The site posed a problem of mixed chemistry: flat tyrosine rings lay among amides and charged groups, which are costly to strip of water unless given a partner. It belonged to an archaeal ArnR1-like winged helix-turn-helix domain-containing protein, of which this sequence may be a single domain, and the binder was an antibody Fv. All structures and binding effects described here were predicted by computation, and none was measured.

Target: MTRSKSPPPSKAAERLMEYLDIIKMAQDQRGKALWYDIYRRAGNQYQTDSMIQYLQDNGLIGGNKEEGYHMTEKGHTWHDILKKHRDLVGVLTRELSGDRRKEW

Starting Fv: VH: QVQLVQSGAEVKKPGASVKLSCKASGYNFLYYRIHWVRQAPGQSLEWLGWINFYFDERQYSQKFQDRVTITRDTSARTSYMELSSLRSGDTAVYFCARNDDETSSLAFQYWGKGTLVTVSS VL: DIQMTQSPDSLAVSLGERATINCKSSQSLQDDDFGIAALAWYQQKPGQPPKVLIYWASRRASGVPDRFSASGSGTDFTLTISSLQAADVAVYYCHQSFNDVQTFGQGTKVEIK

Predicted starting complex, target first:
């Protein structure tokens, strides 16, 4: 395993949250996200297709380019967990920053 | 089911232009870029550029950008590639290609059969 | 533009032996976070368009035999034919699609020794 394949855990969680946010923002009222609505938000083709492949590999989205993509039940669950993780990290960071200042 | 049908062989003199076509069928062509790639006899693959039908965006190889123009006709489901100021070094088979949808891959899964362009005095 | 360099330019391998082809890019073909390398391998036989063997650096395309495998990340990539067969005599190309500009390696001709 090369050093460049794995980002730090907190950065990885943030990027995965960003990926799932993009899918959710691209969804229509039926929960389908069209590829070019994802592309418009992701900015380029590599980012779009690599994100989709990663999410599909992990069972977080289903569908295809022709019919559109949707979050799976697992995708929704992970999205909720990641949102709570982000909130918790924010709370802990404020607590630890205060503690660090006191220790110095 | 996915097909890219290319126009027939061309013979041109140096200094002329050539315009090749690639007609798409069997898929929603608005969702995919069409890439143009050439190969001179016995040589490696050279990418010329791509066009995106949905956004009407395109990108050209830096080597060819002064001489290549890639266009589309949406109603005809066709991409065109025009190469101007032809020289003998432009003798090659010109392919069009499309990426695969099923794997969300960027690899060129579908290729036309290619169009031979011969540039001779 | 991202430069793609293959090695060797040509390779002669006995039937049933292993063939190994390397491809190196001038910059990383993936994001570090969740990146999958935007690298493909193609096989091309005379008079035919290229055929995809490998996509996303290591994934075998449908219908491609198990003797073809690939690995690598970042800038260094390898295609392996574990037991060369007569049908594998061809030119092999790597291809990067990490950014909008596409580049191919110069090709590696594989022959039977």

Numbering runs sequentially along each chain. Antibody residues are marked VH or VL, and unmarked residues belong to the target. Initially, VH lay against the target's helical Tyr36 and Tyr39 and the loop bearing Lys65 and Glu66, while VL and CDR-H3 covered the helical stretch from Gln45 to Asp57. At each step a script mutated the incumbent, the best design so far, and the variant was compared with it.

Step 1 combined VH p.Leu106Ile in CDR-H3 with VL p.Phe98Gln in CDR-L3. Both original residues packed against Tyr46, and the leucine also reached Gln45 and Asp49. Predicted affinity fell sharply, and the pair was discarded. No reliable pose emerged. Moving an aliphatic branch while replacing a ring with an amide may have spoiled the nonpolar enclosure of Tyr46.

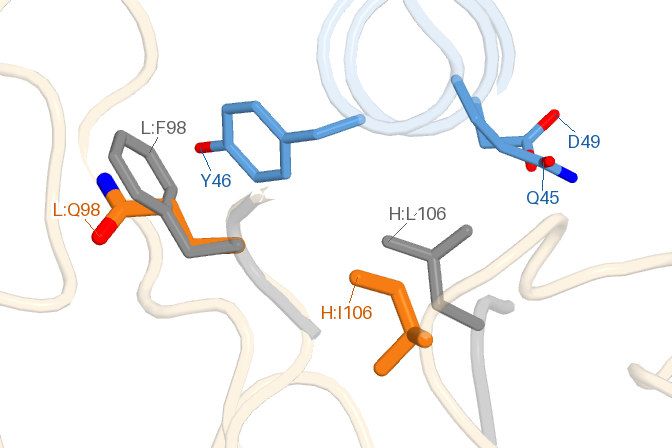
VH p.Leu106Ile and VL p.Phe98Gln with target Gln45, Tyr46 and Asp49; in close-ups, old side chains are gray, new ones orange and target residues blue. These views use one predicted model apiece and draw its polar contacts as dashes; the text goes by what most predictions agree on, which may be fewer bonds.

Step 2 introduced VH p.Tyr31His in CDR-H1 and VL p.Asp33Phe in CDR-L1. The tyrosine rested on Tyr36, Lys65 and Glu66, whereas the aspartate only grazed Lys5. The pair was predicted to improve binding and became the incumbent. VH His31 kept the Tyr36 packing and a backbone hydrogen bond to Lys65, while VL Phe33 settled against Lys11 and Arg15. Burying the ring against those long side chains was a plausible source of the gain, although neither mutation was tested alone.

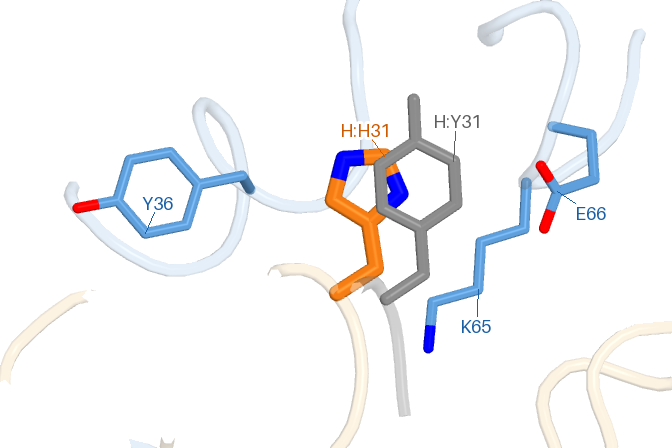
VH p.Tyr31His with target Tyr36, Lys65 and Glu66.

In step 3, VH p.Thr103Val altered a CDR-H3 residue that brushed Gln53, and VL p.Phe98Leu replaced the ring against Tyr46. The variant underperformed in silico and was dropped. VL Leu98 still met Tyr46, but VH Val103 had no stable contact, and VH Ser104 traded its hydrogen bond with Tyr69 for one with Asp49. Poorer ring coverage or a rearranged CDR-H3 could have been responsible.

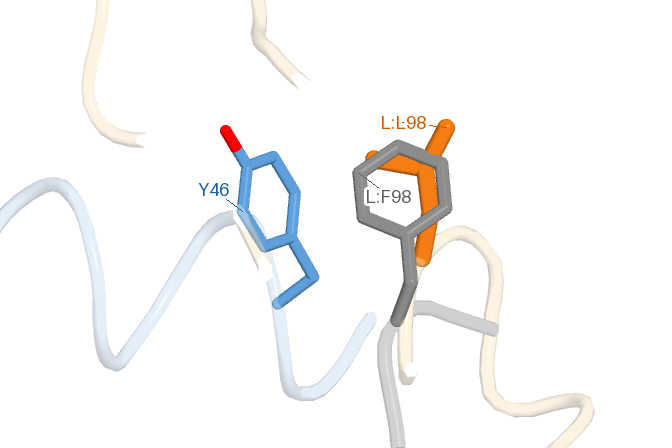
VL p.Phe98Leu with target Tyr46.

Step 4 paired VH p.Arg33Lys in CDR-H1 with VL p.Ser97Phe in CDR-L3. The arginine hydrogen-bonded to Tyr39 and Gln45, and the serine lay at the edge of Tyr46. The combination was predicted to be strongly deleterious and was rejected. The complex could not be modelled with confidence. Lysine preserved the charge, so suspicion fell on its different geometry or on a bulky ring crowding the surroundings of Tyr46.

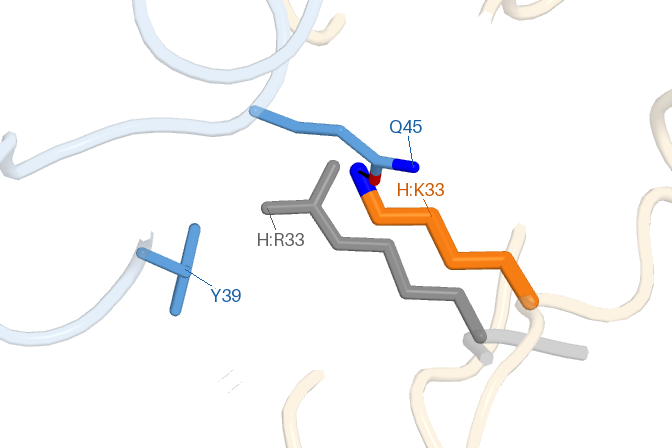
VH p.Arg33Lys with target Tyr39 and Gln45.

Step 5 made VH p.Tyr54Phe in CDR-H2 and VL p.Ala38Leu in CDR-L1, at residues packed against Tyr36 and Tyr46, respectively. These were predicted to impair binding severely, and the incumbent stood. No convincing pose was found. Because the VH change retained the ring, overfilling the alanine's space beside Tyr46 seemed the likelier cause.

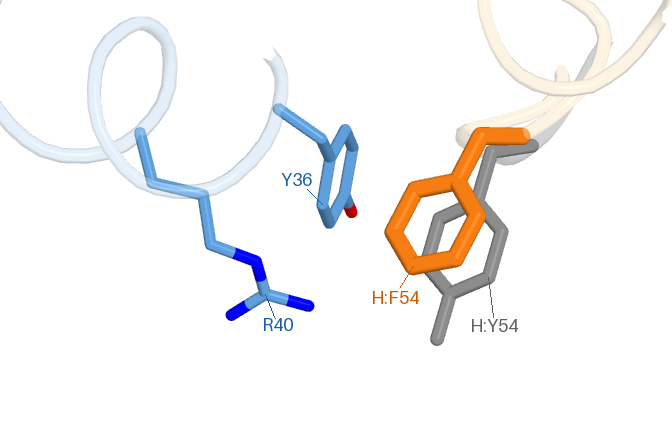
VH p.Tyr54Phe with target Tyr36 and Arg40.

Step 6 tested VH p.Phe55Asp in CDR-H2 and VL p.Trp56Arg in CDR-L2. The phenylalanine touched Tyr36, while the tryptophan spanned Tyr46, Asp49, Ser50 and Gln53, hydrogen-bonding to the last. The pair was predicted to be neutral and was not adopted. In a shifted pose, VH Asp55 skimmed Arg40 and VL Arg56 had no steady partner. Fresh packing of VH His31 against Lys65 and Glu66 may have compensated, but the contacts did not fully explain this tolerance.

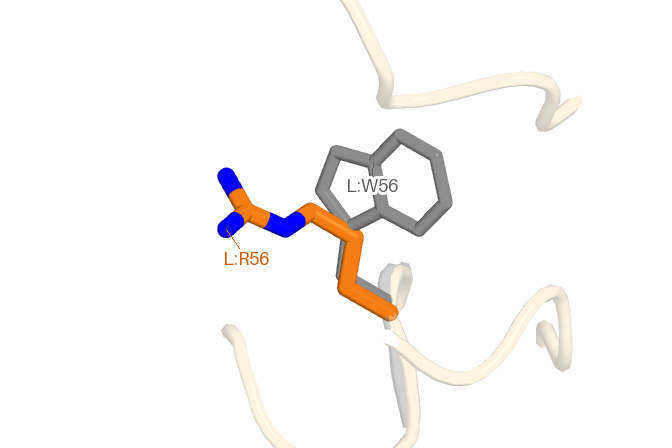
VL p.Trp56Arg, with no target residue near enough to be drawn.

Step 7 applied VL p.Asp31Phe in CDR-L1 and VL p.Arg59Asn in CDR-L2. The aspartate formed a salt bridge with Arg15 and engaged Tyr46, and the arginine paired with Asp57 while lying on Gln53. Predicted affinity dropped steeply, so neither was kept. The variant lacked a dependable pose, perhaps because complementary charges had been removed on both flanks of the VL contact.

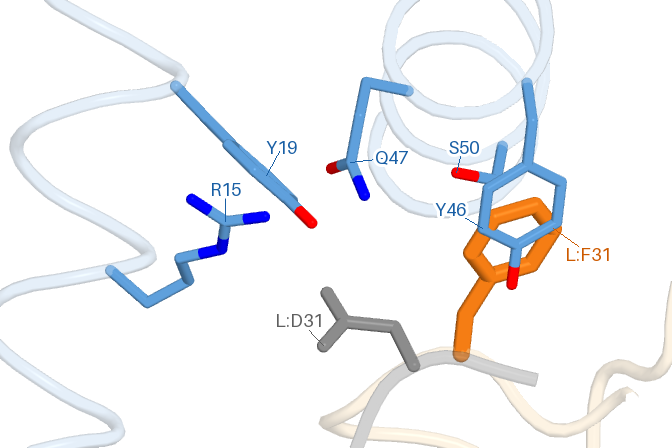
VL p.Asp31Phe with target Arg15, Tyr19, Tyr46, Gln47 and Ser50.

Step 8 joined VH p.Phe55Tyr, at a ring resting on Tyr36, to VL p.Leu29Trp, at a CDR-L1 residue scarcely touching Tyr46. The result was predicted to be highly damaging and was set aside. Its placement on the target was unresolved. The large indole may have distorted CDR-L1, a more probable disturbance than one added hydroxyl in VH.

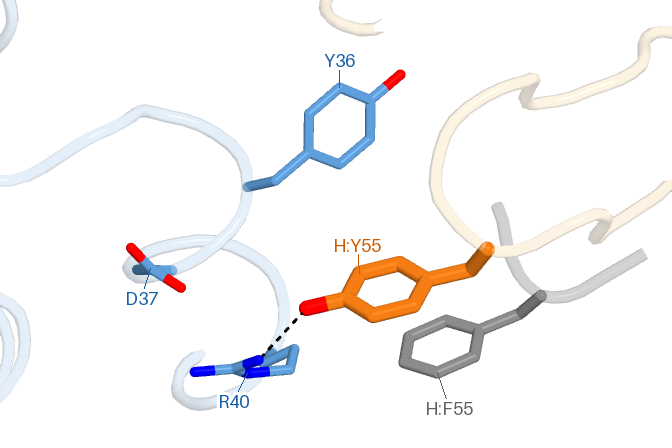
VH p.Phe55Tyr with target Tyr36, Asp37 and Arg40.

Step 9 comprised VH p.Asp101Thr in CDR-H3 and VL p.Ile36Phe in CDR-L1. The aspartate sat near the like charge of Glu66, and the isoleucine packed on Gln53 with its backbone hydrogen-bonded to Tyr46. Predicted affinity rose, giving a new incumbent. VH Thr101 lightly touched Asn64, Lys65 and Glu66, while VL Phe36 kept the earlier interactions and extended to Ser50 and Tyr54. Relief of repulsion and wider coverage of the helix could both have contributed.

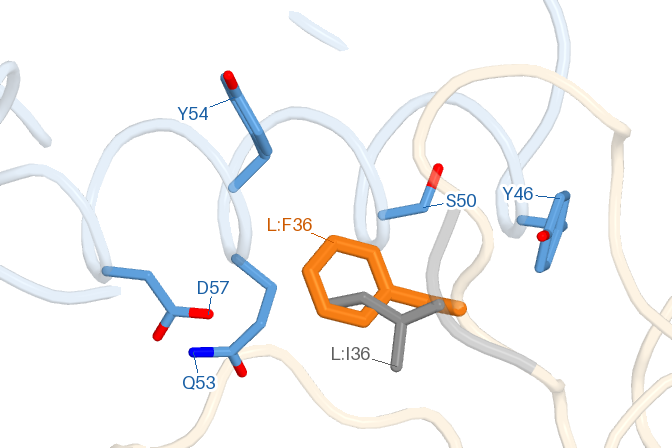
VL p.Ile36Phe with target Tyr46, Ser50, Gln53, Tyr54 and Asp57.

In step 10, VH p.Asn52Thr changed a CDR-H2 residue that packed against and hydrogen-bonded to Tyr36, and VL p.Phe98Asn changed the ring beside Tyr46. The variant underperformed badly in silico and was discarded. It docked differently, with VH Thr52 at Ala42 and the backbone of VL Asn98 bonded to Gln45. Weakening the hold on both tyrosines together may have released the original pose.

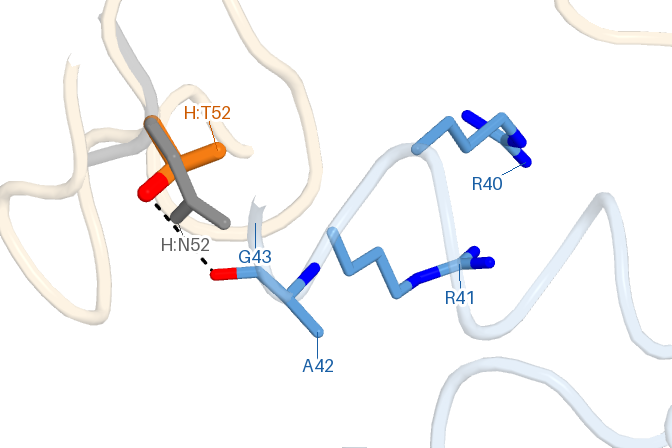
VH p.Asn52Thr with target Arg40, Arg41, Ala42 and Gly43.

Step 11 brought VH p.Thr101Pro together with VL p.Phe34Tyr in CDR-L1. The threonine bordered the Asn64 to Glu66 loop, and the phenylalanine nestled among Arg15, Leu16, Tyr19 and Tyr54. A large loss of binding was predicted, and the incumbent remained. The Fv relocated, placing VH Pro101 by Arg40 and Arg41, and VL Tyr34 by Leu34, Trp35, Tyr36 and Lys65. Proline may have constrained CDR-H3, or the hydroxyl may have suited the original, largely nonpolar niche poorly.

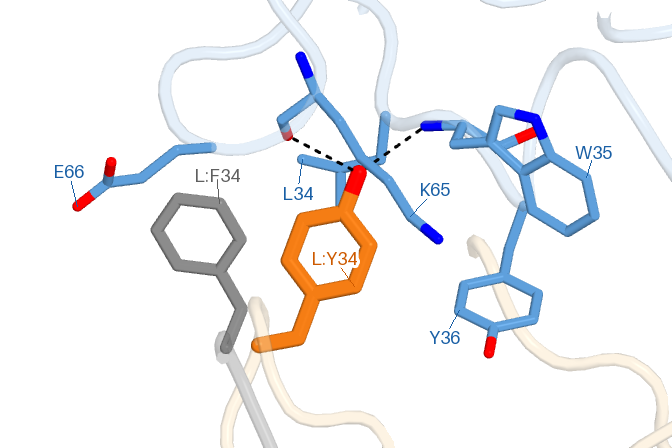
VL p.Phe34Tyr with target Leu34, Trp35, Tyr36, Lys65 and Glu66.

Step 12 made VH p.Tyr32Glu in CDR-H1 and VH p.Thr101His. The tyrosine lay on Lys65 and hydrogen-bonded to Glu66, while the threonine touched that loop only lightly. The changes were predicted to be tolerated without benefit and were not retained. VH Glu32 formed a salt bridge with Lys65, and VH His101 packed on Glu66 with a hydrogen bond between their backbones. These gains were perhaps offset because VH His31 lost a bond to the Lys65 backbone and VH Tyr54 left Tyr36.

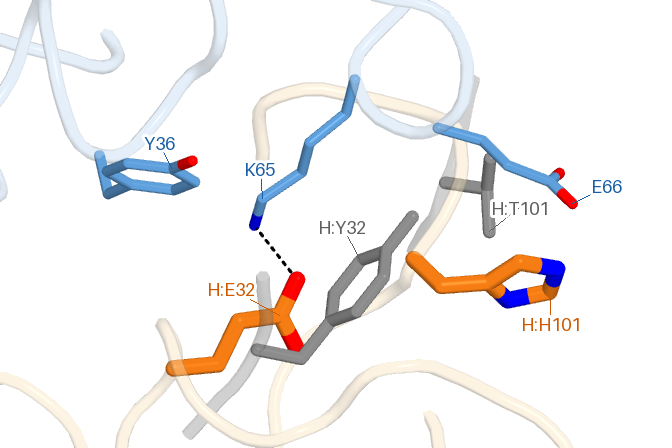
VH p.Tyr32Glu and VH p.Thr101His with target Tyr36, Lys65 and Glu66.

Step 13 combined VL p.Phe34Tyr with VL p.Phe98Leu, altering the ring among Arg15, Leu16, Tyr19 and Tyr54 and the ring on Tyr46. This was predicted to impair binding greatly and was rejected. No trustworthy pose resulted. Each mutation had now fared poorly with two different partners, suggesting that both positions preferred phenylalanine.

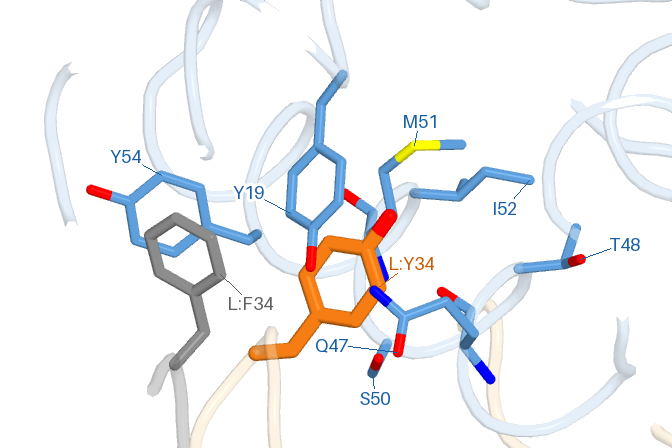
VL p.Phe34Tyr with target Tyr19, Gln47, Thr48, Ser50, Met51, Ile52 and Tyr54.

Step 14 introduced VL p.Phe33Ser and VL p.Phe98Tyr, where the existing rings covered Ala12 and Arg15, and Tyr46, respectively. The pair was predicted to be markedly deleterious and went no further. The pose shifted, neither new residue held a steady contact, and VL Asp31 no longer packed on Tyr46. Serine probably offered too little surface, and the added hydroxyl may have been hard to accommodate.

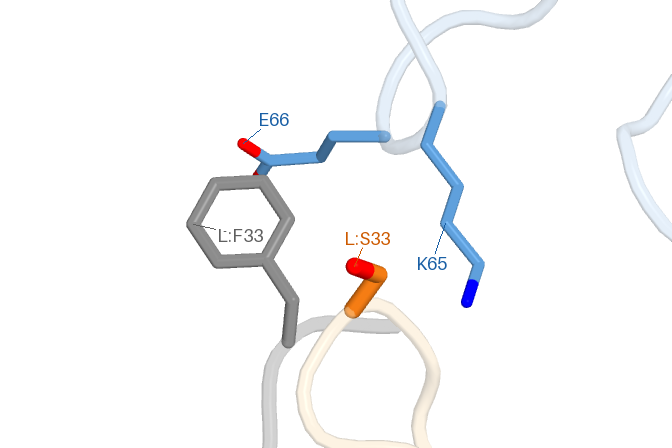
VL p.Phe33Ser with target Lys65 and Glu66.

Step 15 tested VL p.Asp31Met and VL p.Phe36Met. The aspartate paired with Arg15 and touched Tyr46, and the phenylalanine covered Ser50, Gln53 and Tyr54. Predicted affinity fell, leaving the incumbent in place. Both methionines preserved backbone hydrogen bonds to Tyr46, and VL Asp32 took over the Arg15 salt bridge. VL Met36 did not pack on Tyr54, however, so a flexible chain may have been an inadequate substitute for the ring.

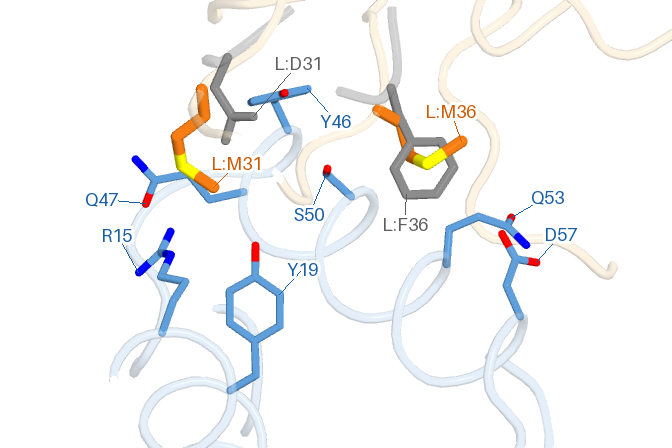
VL p.Phe36Met and VL p.Asp31Met with target Arg15, Tyr19, Tyr46, Gln47, Ser50, Gln53 and Asp57.

Step 16 paired VH p.Tyr32Val with VH p.Ser104Leu in CDR-H3. The tyrosine engaged Lys65 and Glu66, while the serine sat against Ile52 and hydrogen-bonded to Gln56 and Tyr69. The variant was predicted to be very damaging and was dropped. Modelling yielded no secure pose. Unlike the glutamate tried earlier, valine offered the charged loop no polar partner, and leucine may have been too large for the serine's niche.

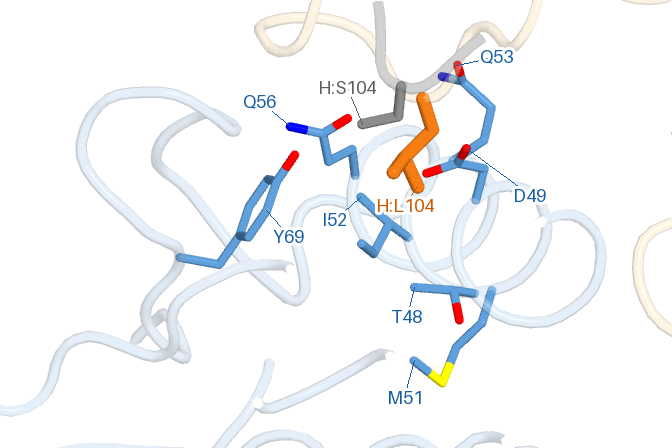
VH p.Ser104Leu with target Thr48, Asp49, Met51, Ile52, Gln53, Gln56 and Tyr69.

Step 17 applied VH p.Arg33Pro and VH p.Phe55Tyr. The arginine packed against and hydrogen-bonded to Gln45, and the phenylalanine contacted Tyr36, Tyr39 and Arg40. The variant outperformed the incumbent in silico and replaced it. VH Pro33 packed on Tyr36, and VH Tyr55 hydrogen-bonded to Asp37 while still touching Tyr36 and Arg40. VH Trp50 gained packing on Tyr39, although VH Glu57 lost its bond to that residue. Closer enclosure of Tyr36 plausibly outweighed the lost polar contacts. In hindsight, the arginine was dispensable, and the VL mutations became the stronger suspects in steps 4 and 8.

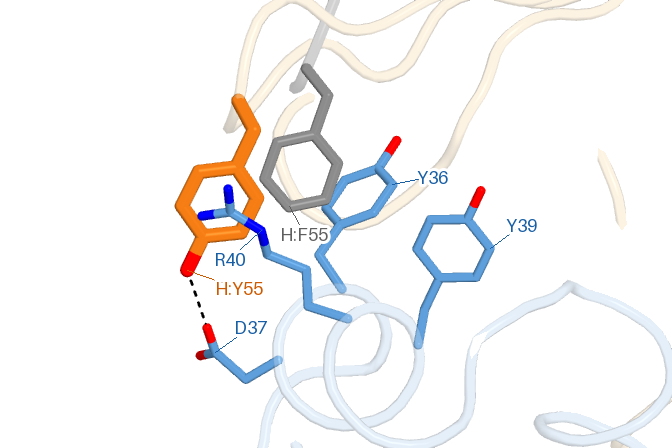
VH p.Phe55Tyr with target Tyr36, Asp37, Tyr39 and Arg40.

This variant was the best overall, with a confidently modelled interface and predicted binding far better than at the start. It carried VH p.Tyr31His, p.Arg33Pro, p.Phe55Tyr and p.Asp101Thr, together with VL p.Asp33Phe and p.Ile36Phe.

Final Fv: VH: QVQLVQSGAEVKKPGASVKLSCKASGYNFLHYPIHWVRQAPGQSLEWLGWINFYYDERQYSQKFQDRVTITRDTSARTSYMELSSLRSGDTAVYFCARNDTETSSLAFQYWGKGTLVTVSS VL: DIQMTQSPDSLAVSLGERATINCKSSQSLQDDFFGFAALAWYQQKPGQPPKVLIYWASRRASGVPDRFSASGSGTDFTLTISSLQAADVAVYYCHQSFNDVQTFGQGTKVEIK

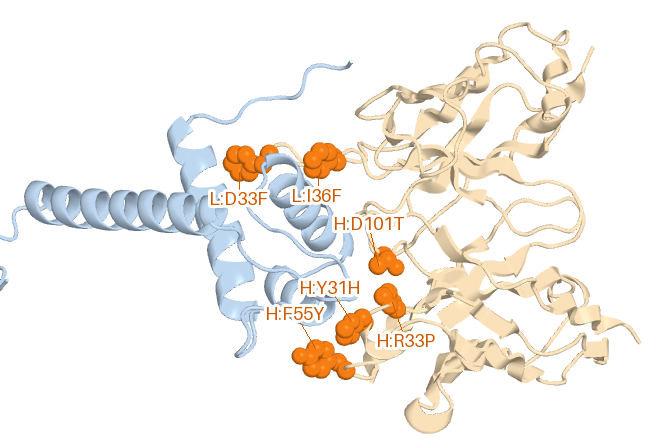
The whole final complex, with the target pale blue, the Fv pale orange and side chains differing from the start as orange spheres.

Because mutations came in pairs, preferences at single positions remained inferences. The predictions favored close packing around two target tyrosines. Tyr46 was enclosed by VH Leu106, VL Phe98, the small VL Ala38 and VL Trp56, although replacing the tryptophan was tolerated in a shifted pose. Tyr36 was surrounded by VH Pro33, Asn52, Tyr54 and Tyr55, the last supplying a hydroxyl to Asp37. The predictions also favored phenylalanines at VL 33, 34 and 36, spread over the helical surfaces around Arg15 and Tyr54. At the Asn64 to Glu66 loop they favored polar side chains and backbone hydrogen bonds, with an uncharged residue at VH 101. Elsewhere they supported keeping a small polar residue at VH 104, an acid near Arg15 and VL Arg59 opposite Asp57. They argued against added bulk at VL 29, 38 and 97, a hydroxyl on VL Phe34, proline at VH 101, and every replacement tried for VL Phe98.